Design review of a minibinder against an RNA-binding S4 domain-containing protein

The target was an RNA-binding S4 domain-containing protein from Minwuia, possibly a single domain of it.

Target sequence: MTESAIRIDLWLWYARLFKSRSLAAKAVKGTRFRINKRVVTKPSQTIRPGDVLTFPRGDDVCVIEVVQIGARRGPTSEARGLYRDLAAHDAG

Starting minibinder sequence: GEEEEEEEEELEEFLQFGFSNKEYMAHYKRRAKKIIKKLKKTSKNSPKYHRYMRRLKRIKIFLEDLEEEEREKKEEQ

Computed backbone of the complex, before any changes:
């Protein structure tokens, strides 16, 4: 019920989608990063469970749904629990 | 398991920051063509085929989003 929200750059780092928060912030600013089909450029933009993120990541593209906001950058298994890959069963 | 993470910066040149929509479209259209060529050489029964198909699907979603954005800009003229 609570309306948890988190900065997108921090969450991307928690989710291990980027190796540093700085790199996550750069990606948000510079790669046509989308939340729910809307382009965002502010790394401080907040997200909530249920939001859908679409963004380039290397030679690939990520299409994921936020499941949890998390509390820390934990191990890989915890990080994978923060989102659901909408285009594939496994992230790899 | 080990909780190893790479704190080291990945090379930013892997990420094409600052591209325009048209530049992203060109880049990912080229990547999509390469994946389609790989699919033609890959057995439909192999796990690699399914990974290529999902990668292609994600790229297609991103391309459609970019194309829609360009169309909306033109309609606002």
């Amino acid at each position: 019920m609570t309306e948890s929200a988190i900065r997108i750059d921090l969450w991307l780092w928690y989710a291990r989608l980027f190796k540093s928060r700085s790199l996550a912030a750069k990606a948000v600013k510079g790669t046509r990063f989308r939340i729910n089909k809307r382009v965002v450029t502010k790394p401080s933009q907040t997200i909530r469970p249920g939001d859908v993120l679409t963004f380039p990541r290397g030679d690939d593209v990520c299409v994921i749904e936020v499941v949890q906001i998390g509390a820390r950058r934990g191990p890989t298994s915890e990080a994978r629990g923060l989102y659901r890959d909408l285009a594939a069963h496994d992230a790899g | 398991g080990e909780e190893e993470e790479e704190e080291e910066e990945e090379l930013e040149e892997f990420l094409q920051f600052g591209f325009s929509n048209k530049e992203y479209m060109a880049h990912y259209k080229r990547r999509a063509k390469k994946i389609i060529k790989k699919l033609k050489k890959t057995s439909k029964n192999s796990p690699k085929y399914h990974r290529y198909m999902r990668r292609l699907k994600r790229i297609k979603i991103f391309l459609e989003d970019l194309e829609e954005e360009e169309r909306e800009k033109k309609e606002e003229q």

Every structure and binding outcome here was predicted by computation, and none was measured.

The first candidate was D65→L, in the binder's third helix, where the aspartate had formed a salt bridge and a backbone hydrogen bond with target R34. The predicted effect was positive, and this became the parent sequence. Leucine lay against target R34, K37 and T54, and binder R31 gained a salt bridge to target D60. Arginine and lysine have long nonpolar stems, and covering them was probably worth more than the lost charge pair.

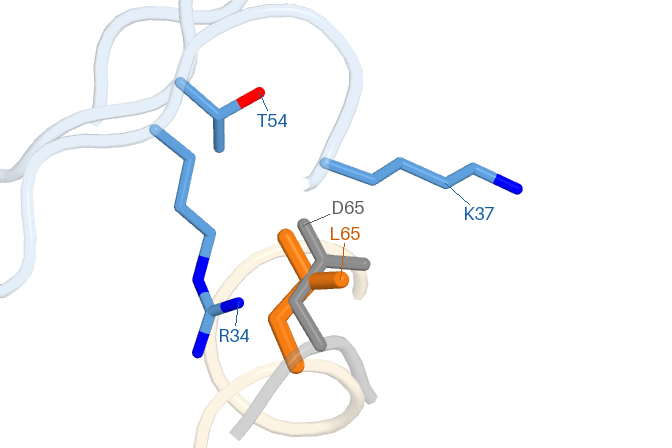
D65→L beside target R34, K37 and T54, with the old side chain in gray, the new one in orange and target residues in blue. The close-ups each come from a single predicted structure, whose polar contacts are dashed; the discussion ignores those that don't recur across predictions.

F19→M changed a binder loop residue that had no stable contact with the target. Predicted affinity stayed about level, and the parent was kept. Methionine only grazed target G30, so the position seemed peripheral.

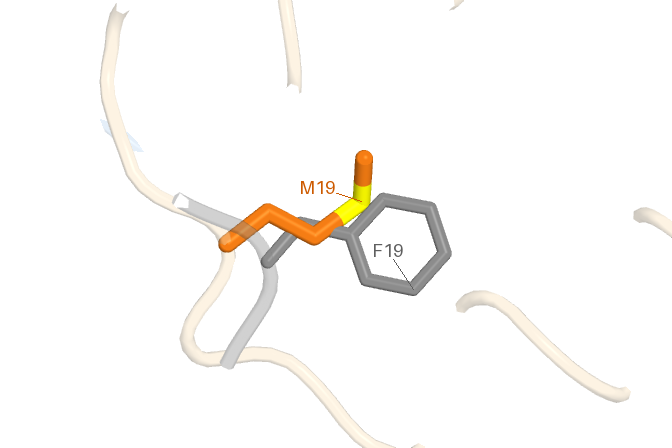
F19→M, with no target residue near enough to be drawn.

Next came E8→N/F17→R/R31→F/E69→D. Binder E8 had brushed target R57, and F17 had rested on target L23, K26, A27 and T31. Binder R31 had paired with target D60, and E69 with target R32 and R34. The result was a predicted loss. The pose shifted, R17 found no lasting partner, and the backbone hydrogen bond from binder G18 to target G30 disappeared. Binder F31 still touched target D59 but could not form a salt bridge, whereas D69 kept its charge pairs. Losing the hydrophobic contact at 17 or the charge at 31 was a plausible cause, though neither was isolated.

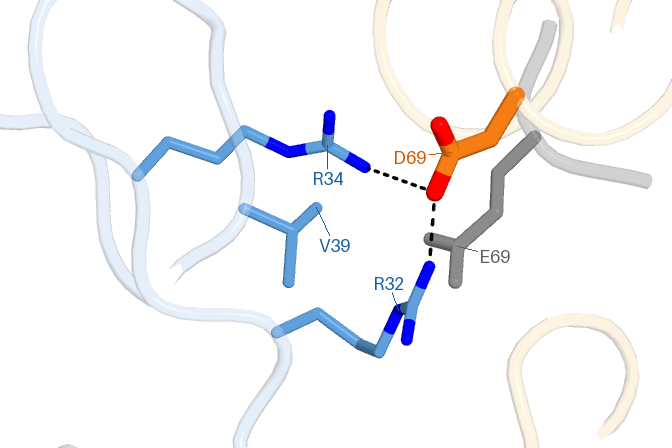
E69→D with target R32, R34 and V39.

In E9→Q/I59→L/F62→D, binder E9 and I59 had been only marginally in contact, while F62 in the third helix had sat against target P56 and V61. Predicted affinity decreased sharply, and no reliable complex could be modelled. The likeliest cause was placing a carboxylate on a nonpolar patch, where shedding its water is costly, but the other substitutions could have contributed.

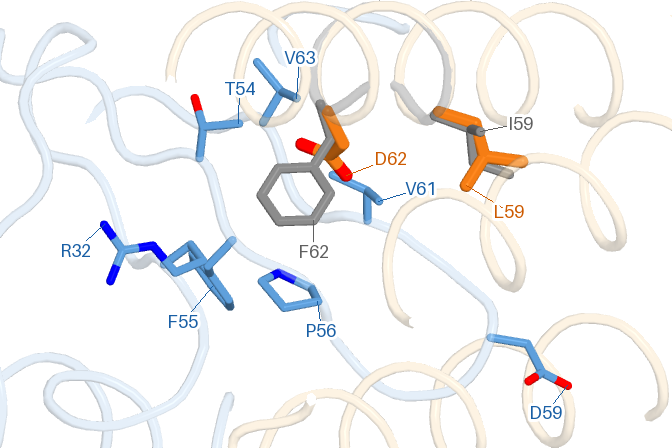
F62→D and I59→L, laid onto the earlier design's pose, near target T54, P56, V61 and V63.

L65→R replaced the binder leucine that covered target R34, K37 and T54. This substitution alone gave a large predicted loss, leaving the binding pose uncertain. Arginine probably met repulsion from target R34 and K37, which would explain why this site accommodated an acid or a leucine but not a positive charge.

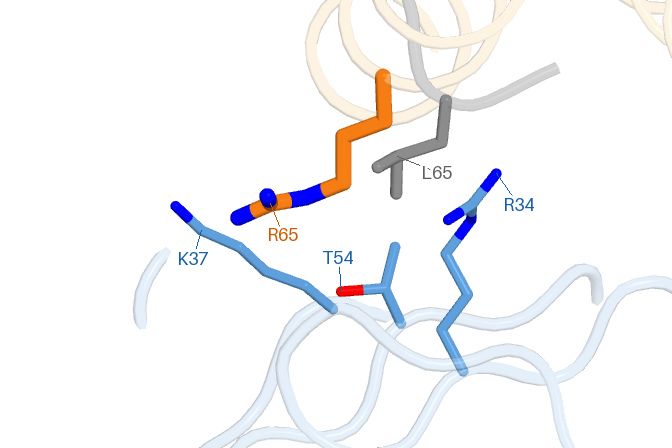
L65→R with target R34, K37 and T54.

E12→W altered a first-helix glutamate that had lightly touched target R57. There was no appreciable change in predicted affinity, and it was not adopted. Tryptophan settled against target F18 and R57, but binder F17 lost target L23 and binder N21 lost its hydrogen bond to target R32. These changes may have cancelled out.

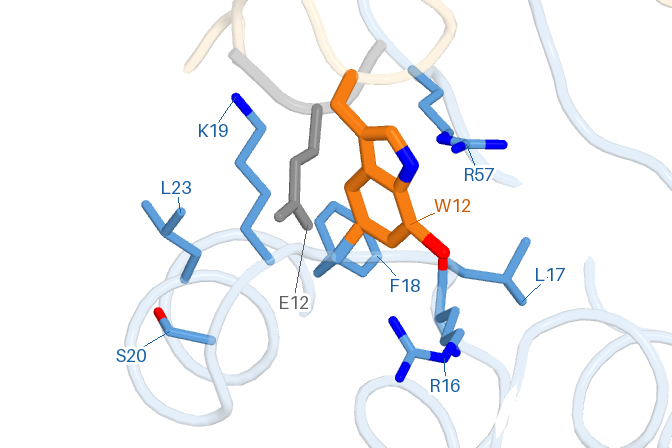
E12→W near target F18, K19, L23 and R57.

With F14→Q, the residue replaced was a first-helix phenylalanine lacking any consistent target contact. The predicted effect was neutral. Glutamine just reached target D59, apparently too loosely to matter.

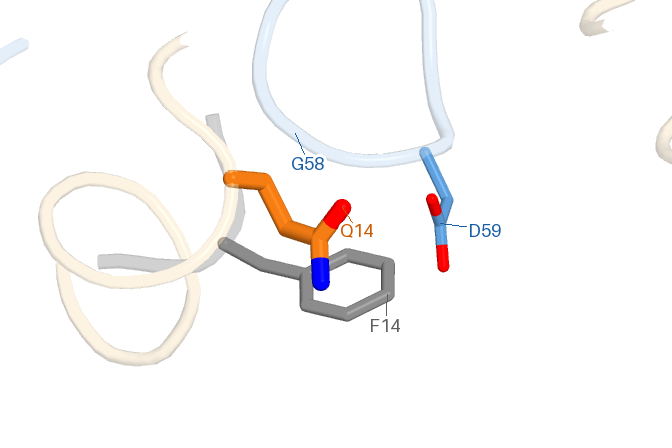
F14→Q with target G58 and D59.

L11→T changed another first-helix residue that had not engaged the target. This too was expected to leave affinity unchanged, so the parent stood. Threonine remained out of contact. A salt bridge appeared far away, between binder K57 and target D90, with no evident benefit.

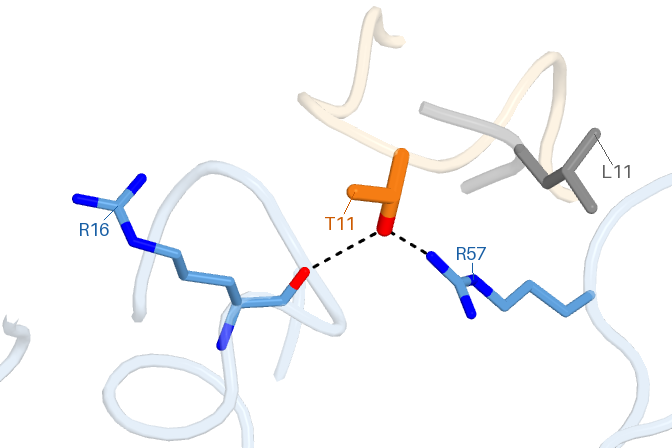
L11→T near target R16 and R57, with the old binder laid onto the new pose.

The candidate R31→Q/R54→Q/L65→V/E69→D involved the second and third helices. Binder R31 had paired with target D60, and R54 had leaned on target A87 and A88. Binder L65 had covered target R34, K37 and T54, next to the salt bridges of E69. The combination was expected to hurt badly, and it yielded no dependable pose. Glutamine removed the charge facing target D60, and the shorter valine may not have reached as far as leucine. Several weakened contacts probably added up.

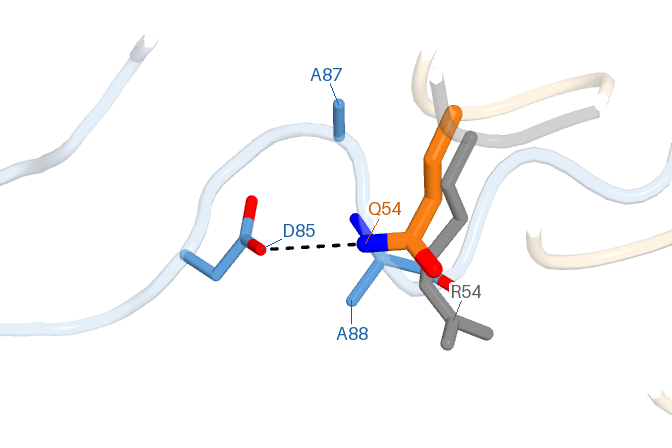
R54→Q with target D85, A87 and A88.

E69→M tested by itself the third-helix glutamate that bridged target R32 and R34. The predicted effect was negative. Methionine reached target V39, but the salt bridges were gone and binder L66 lost touch with target R32. Unlike position 65, this position seemed to profit more from an acid than from a hydrophobic side chain.

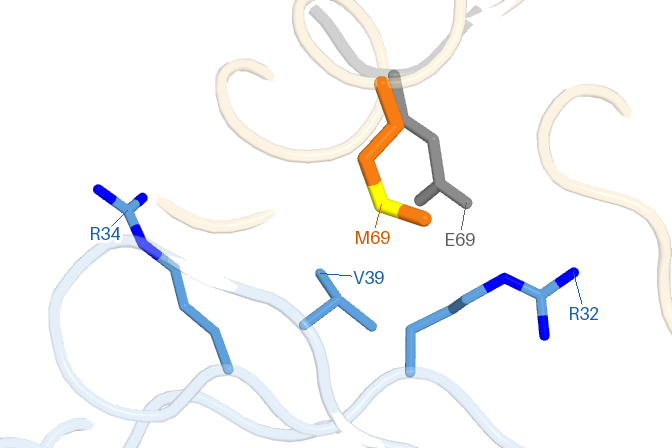
E69→M with target R32, R34 and V39.

F17→L/G18→A/E69→R combined two loop substitutions with one in the third helix. Binder F17 had lain across target L23, K26, A27 and T31, G18 had hydrogen-bonded to the backbone of target G30, and E69 had paired with target R32 and R34. A large predicted loss followed, with no trustworthy pose. Charge reversal beside the target arginines was the obvious suspect, given the result for methionine. Alanine might also have strained a loop conformation that glycine allowed.

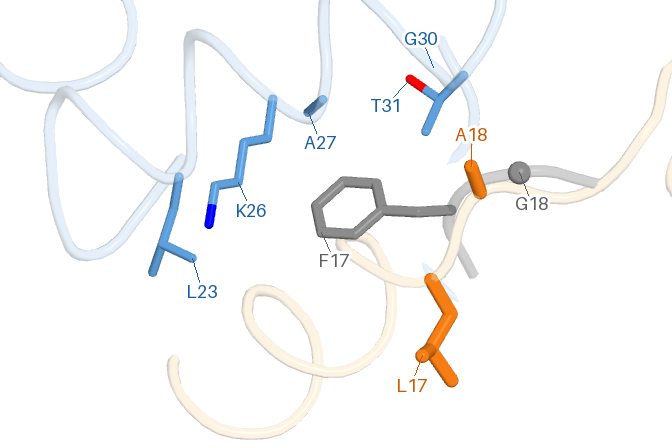
F17→L and G18→A with target L23, K26, A27, G30 and T31.

In E9→L/E10→D/L11→I/I61→M, binder E9 had skimmed target R16 and R57, and E10 had skimmed target K19 and R57. Binder L11 had been free of contact, and I61 had rested on target V63. Predicted affinity hardly moved, and the parent was retained. Binder L9 met target F18 and R57, D10 met target K19, and M61 stayed on target V63. Binder E8 also gained salt bridges to target R16 and R73. The contacts did not explain why these additions brought no advantage.

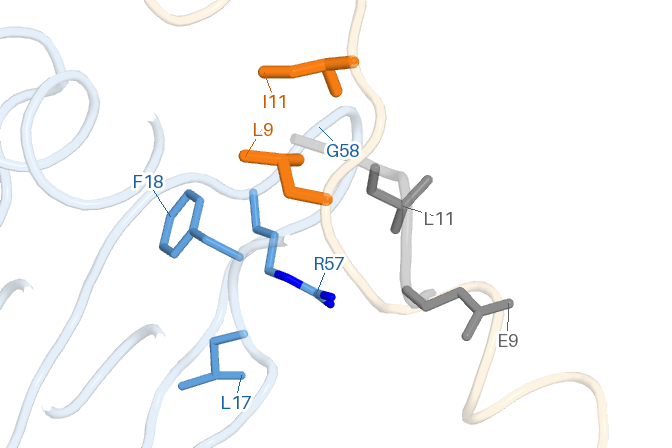
E9→L and L11→I near target L17, F18, R57 and G58, with the old binder laid onto the new pose.

E3→L/E12→W/E13→I/Q16→L lay entirely in the first helix. Binder E3 had touched nothing, E12 had grazed target R57, E13 had formed a salt bridge with target K19, and Q16 had been loosely near target T31, G58 and D59. This set was expected to enhance affinity and became the parent sequence. Binder I13 nestled against target F18, L23, K26 and A27, taking over much of the surface held by binder F17. Binder W12 now lay on target G58 and D59, L16 approached target P56, and E5 took up the salt bridge to target K19. The helix probably fitted this largely nonpolar surface better. W12 alone had been neutral, which pointed to I13, L16 or the combination.

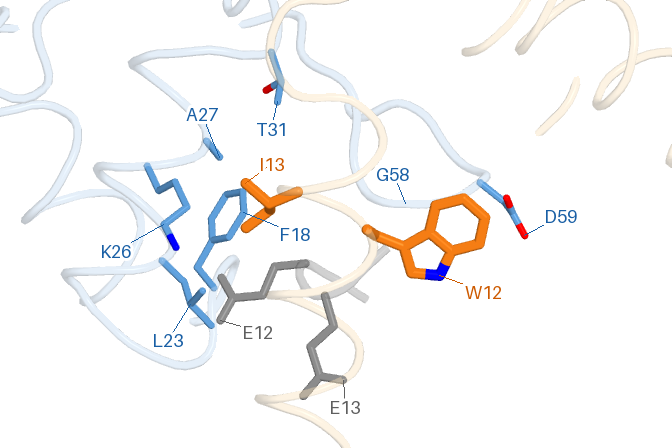
E13→I and E12→W near target F18, L23, K26, A27, G58 and D59, with the old binder laid onto the new pose.

The next candidate was E5→R/Y28→W/R54→Y/K57→Q. Binder E5 had paired with target K19, R54 had touched target A88, and K57 had paired with target D90. Binder Y28, in the second helix, had lain against target P56, D59, D60 and V61 while hydrogen-bonding to the backbone of target G58 and D60. Predicted affinity fell steeply, and the pose moved. Binder R5 and Q57 lost contact, while Y54 lay on target A87 and A88. Binder W28 covered the same residues as tyrosine but without its hydrogen bonds. The combined loss of polar anchors was the probable cause.

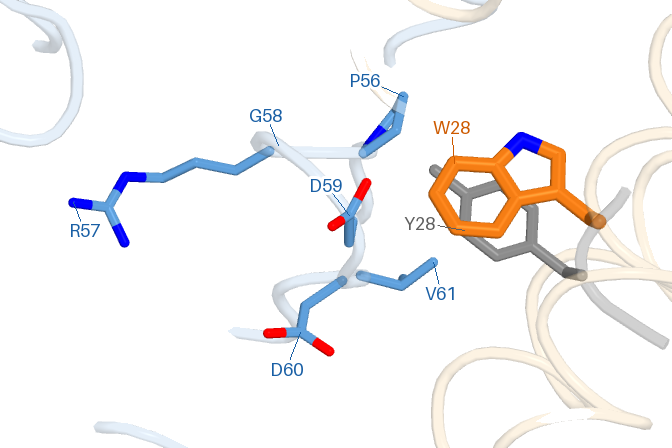
Y28→W with target P56, R57, G58, D59, D60 and V61.

In E10→A/K34→R/L66→T, binder E10 had touched target L23 and paired with target K26, binder K34 had made no contact, and L66 had brushed target R34. This brought a predicted gain, and all three substitutions were carried into the parent sequence. Binder T66 hydrogen-bonded to target R34, A10 only grazed target L23, and the new arginine stayed clear of the target. Binder Y24 gained a hydrogen bond to the backbone of target R32, and binder F62 came against that arginine. A closer fit around target R32 and R34 may have outweighed the lost salt bridge, though no substitution was tested separately.

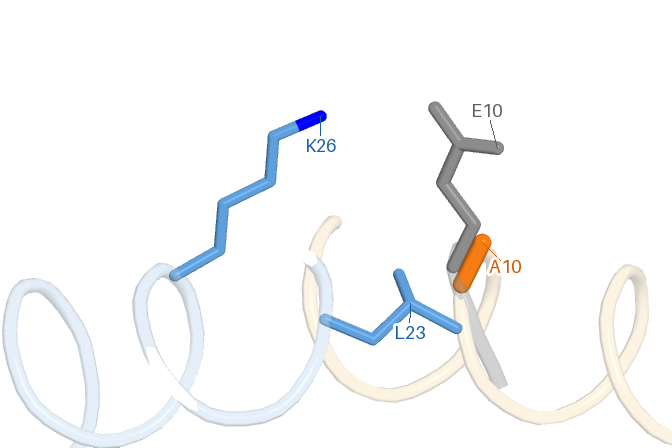
E10→A with target L23 and K26.

E5→D/Y28→F/I59→M/K73→R made four chemically modest changes. Binder E5 had paired with target K19, and Y28 had hydrogen-bonded to the backbone of target G58 and D60. Binder I59 had been marginal, and K73 had sat near the like-charged target R32. The predicted effect was strongly negative, with no credible pose. Phenylalanine lacks the tyrosine hydroxyl, so this result and the one with tryptophan both suggested that the group mattered, although each involved other substitutions.

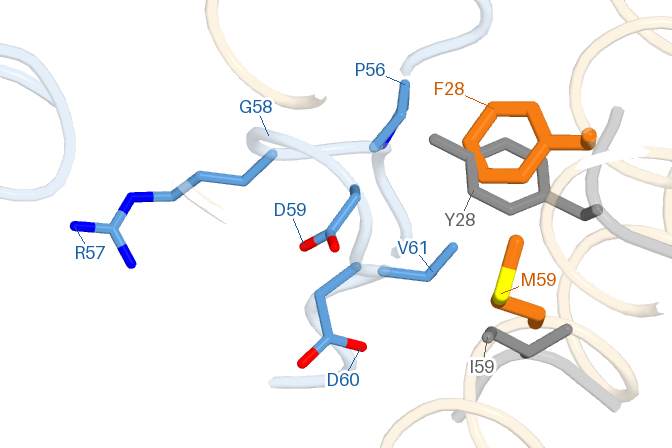
Y28→F and I59→M near target P56, G58, D59, D60 and V61.

For E5→A/F17→Q/K74→A, the old contacts were the salt bridge from binder E5 to target K19 and the contact of F17 with target G30, while K74 had none. The candidate was predicted to bind about as well as the parent, which was kept. Binder A5 and Q17 touched the target only lightly. Binder Y28 lost target P56 and its hydrogen bond to target G58, but kept the one to target D60. The E5 salt bridge thus looked dispensable, as did F17, perhaps because I13 now covered much of its former site.

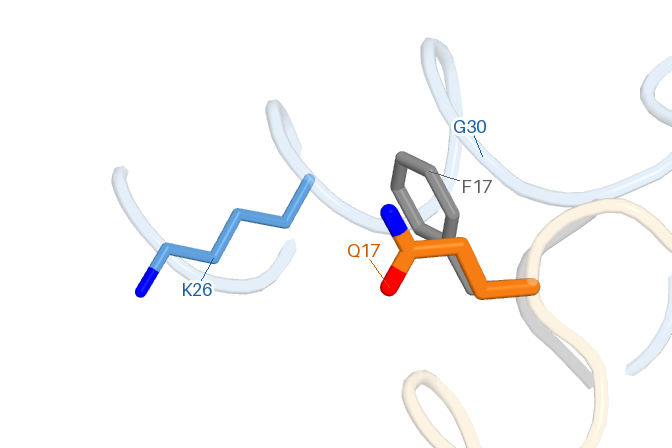
F17→Q with target K26 and G30.

E5→L/W12→H/L16→S/K57→Y again spanned the first and third helices. Binder E5 had paired with target K19, W12 had rested on target G58 and L16 on target P56, and K57 had touched target A87 and paired with target D90. It was expected to reduce affinity substantially. Binder L5 met target R57 and H12 stayed on target G58, but S16 left target P56 and Y57 lost the salt bridge. Binder E6 and E9 also lost contacts around target F18, K19 and L23. Since alanine had been tolerated at position 5, the smaller, more polar residues at 12 and 16 or the missing charge at 57 were likelier causes.

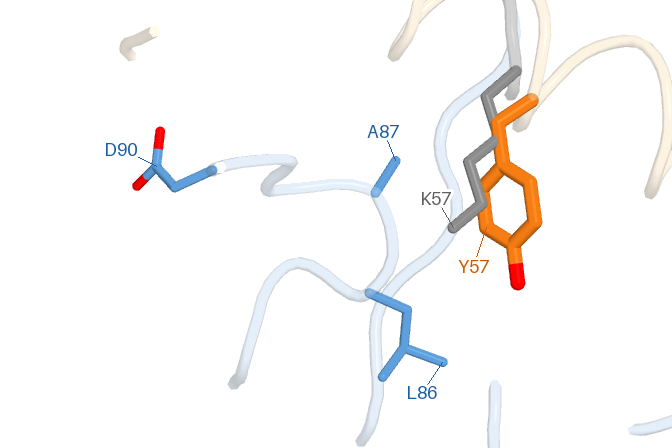
K57→Y with target L86, A87 and D90.

The best design overall carried E3→L/E10→A/E12→W/E13→I/Q16→L/K34→R/D65→L/L66→T. It showed a large predicted gain over the start, and its interface was modelled with confidence.

Final sequence: GELEEEEEEALWIFLLFGFSNKEYMAHYKRRAKRIIKKLKKTSKNSPKYHRYMRRLKRIKIFLELTEEEEREKKEEQ

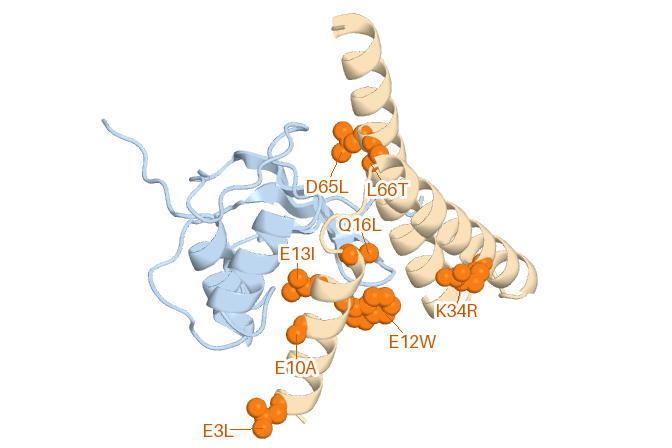
The final complex, with the target in pale blue, the binder in pale orange and side chains that differ from the start as orange spheres.

The predictions favored a nonpolar core on target P56, V61 and V63, supplied by binder Y24, Y28, I61 and F62, with the Y28 hydroxyl available to the target backbone. In the first helix they favored hydrophobic residues, with I13 on target F18, L23 and A27, and W12 and L16 by target G58 and P56. The loop kept G18 for its backbone hydrogen bond to target G30.

Around target R32, R34 and K37, the favored binder residues were leucine at 65, a small hydrogen-bonding side chain at 66 and glutamate at 69. The target's acidic side was matched by positive residues, with binder R31 and R55 facing target D60, R58 facing target D85 and K57 facing target D90. Binder positions 11, 14 and 19 tolerated substitution, as did 5, 17 and 74 in the final background.

The clearest predicted penalties, each from a single substitution, came from arginine at binder position 65 and from replacing the acid at 69 with methionine. Combined substitutions also argued, less directly, against a charge at 62, replacing Y28, small polar residues at 16, and removing the positive charges at 31 and 57.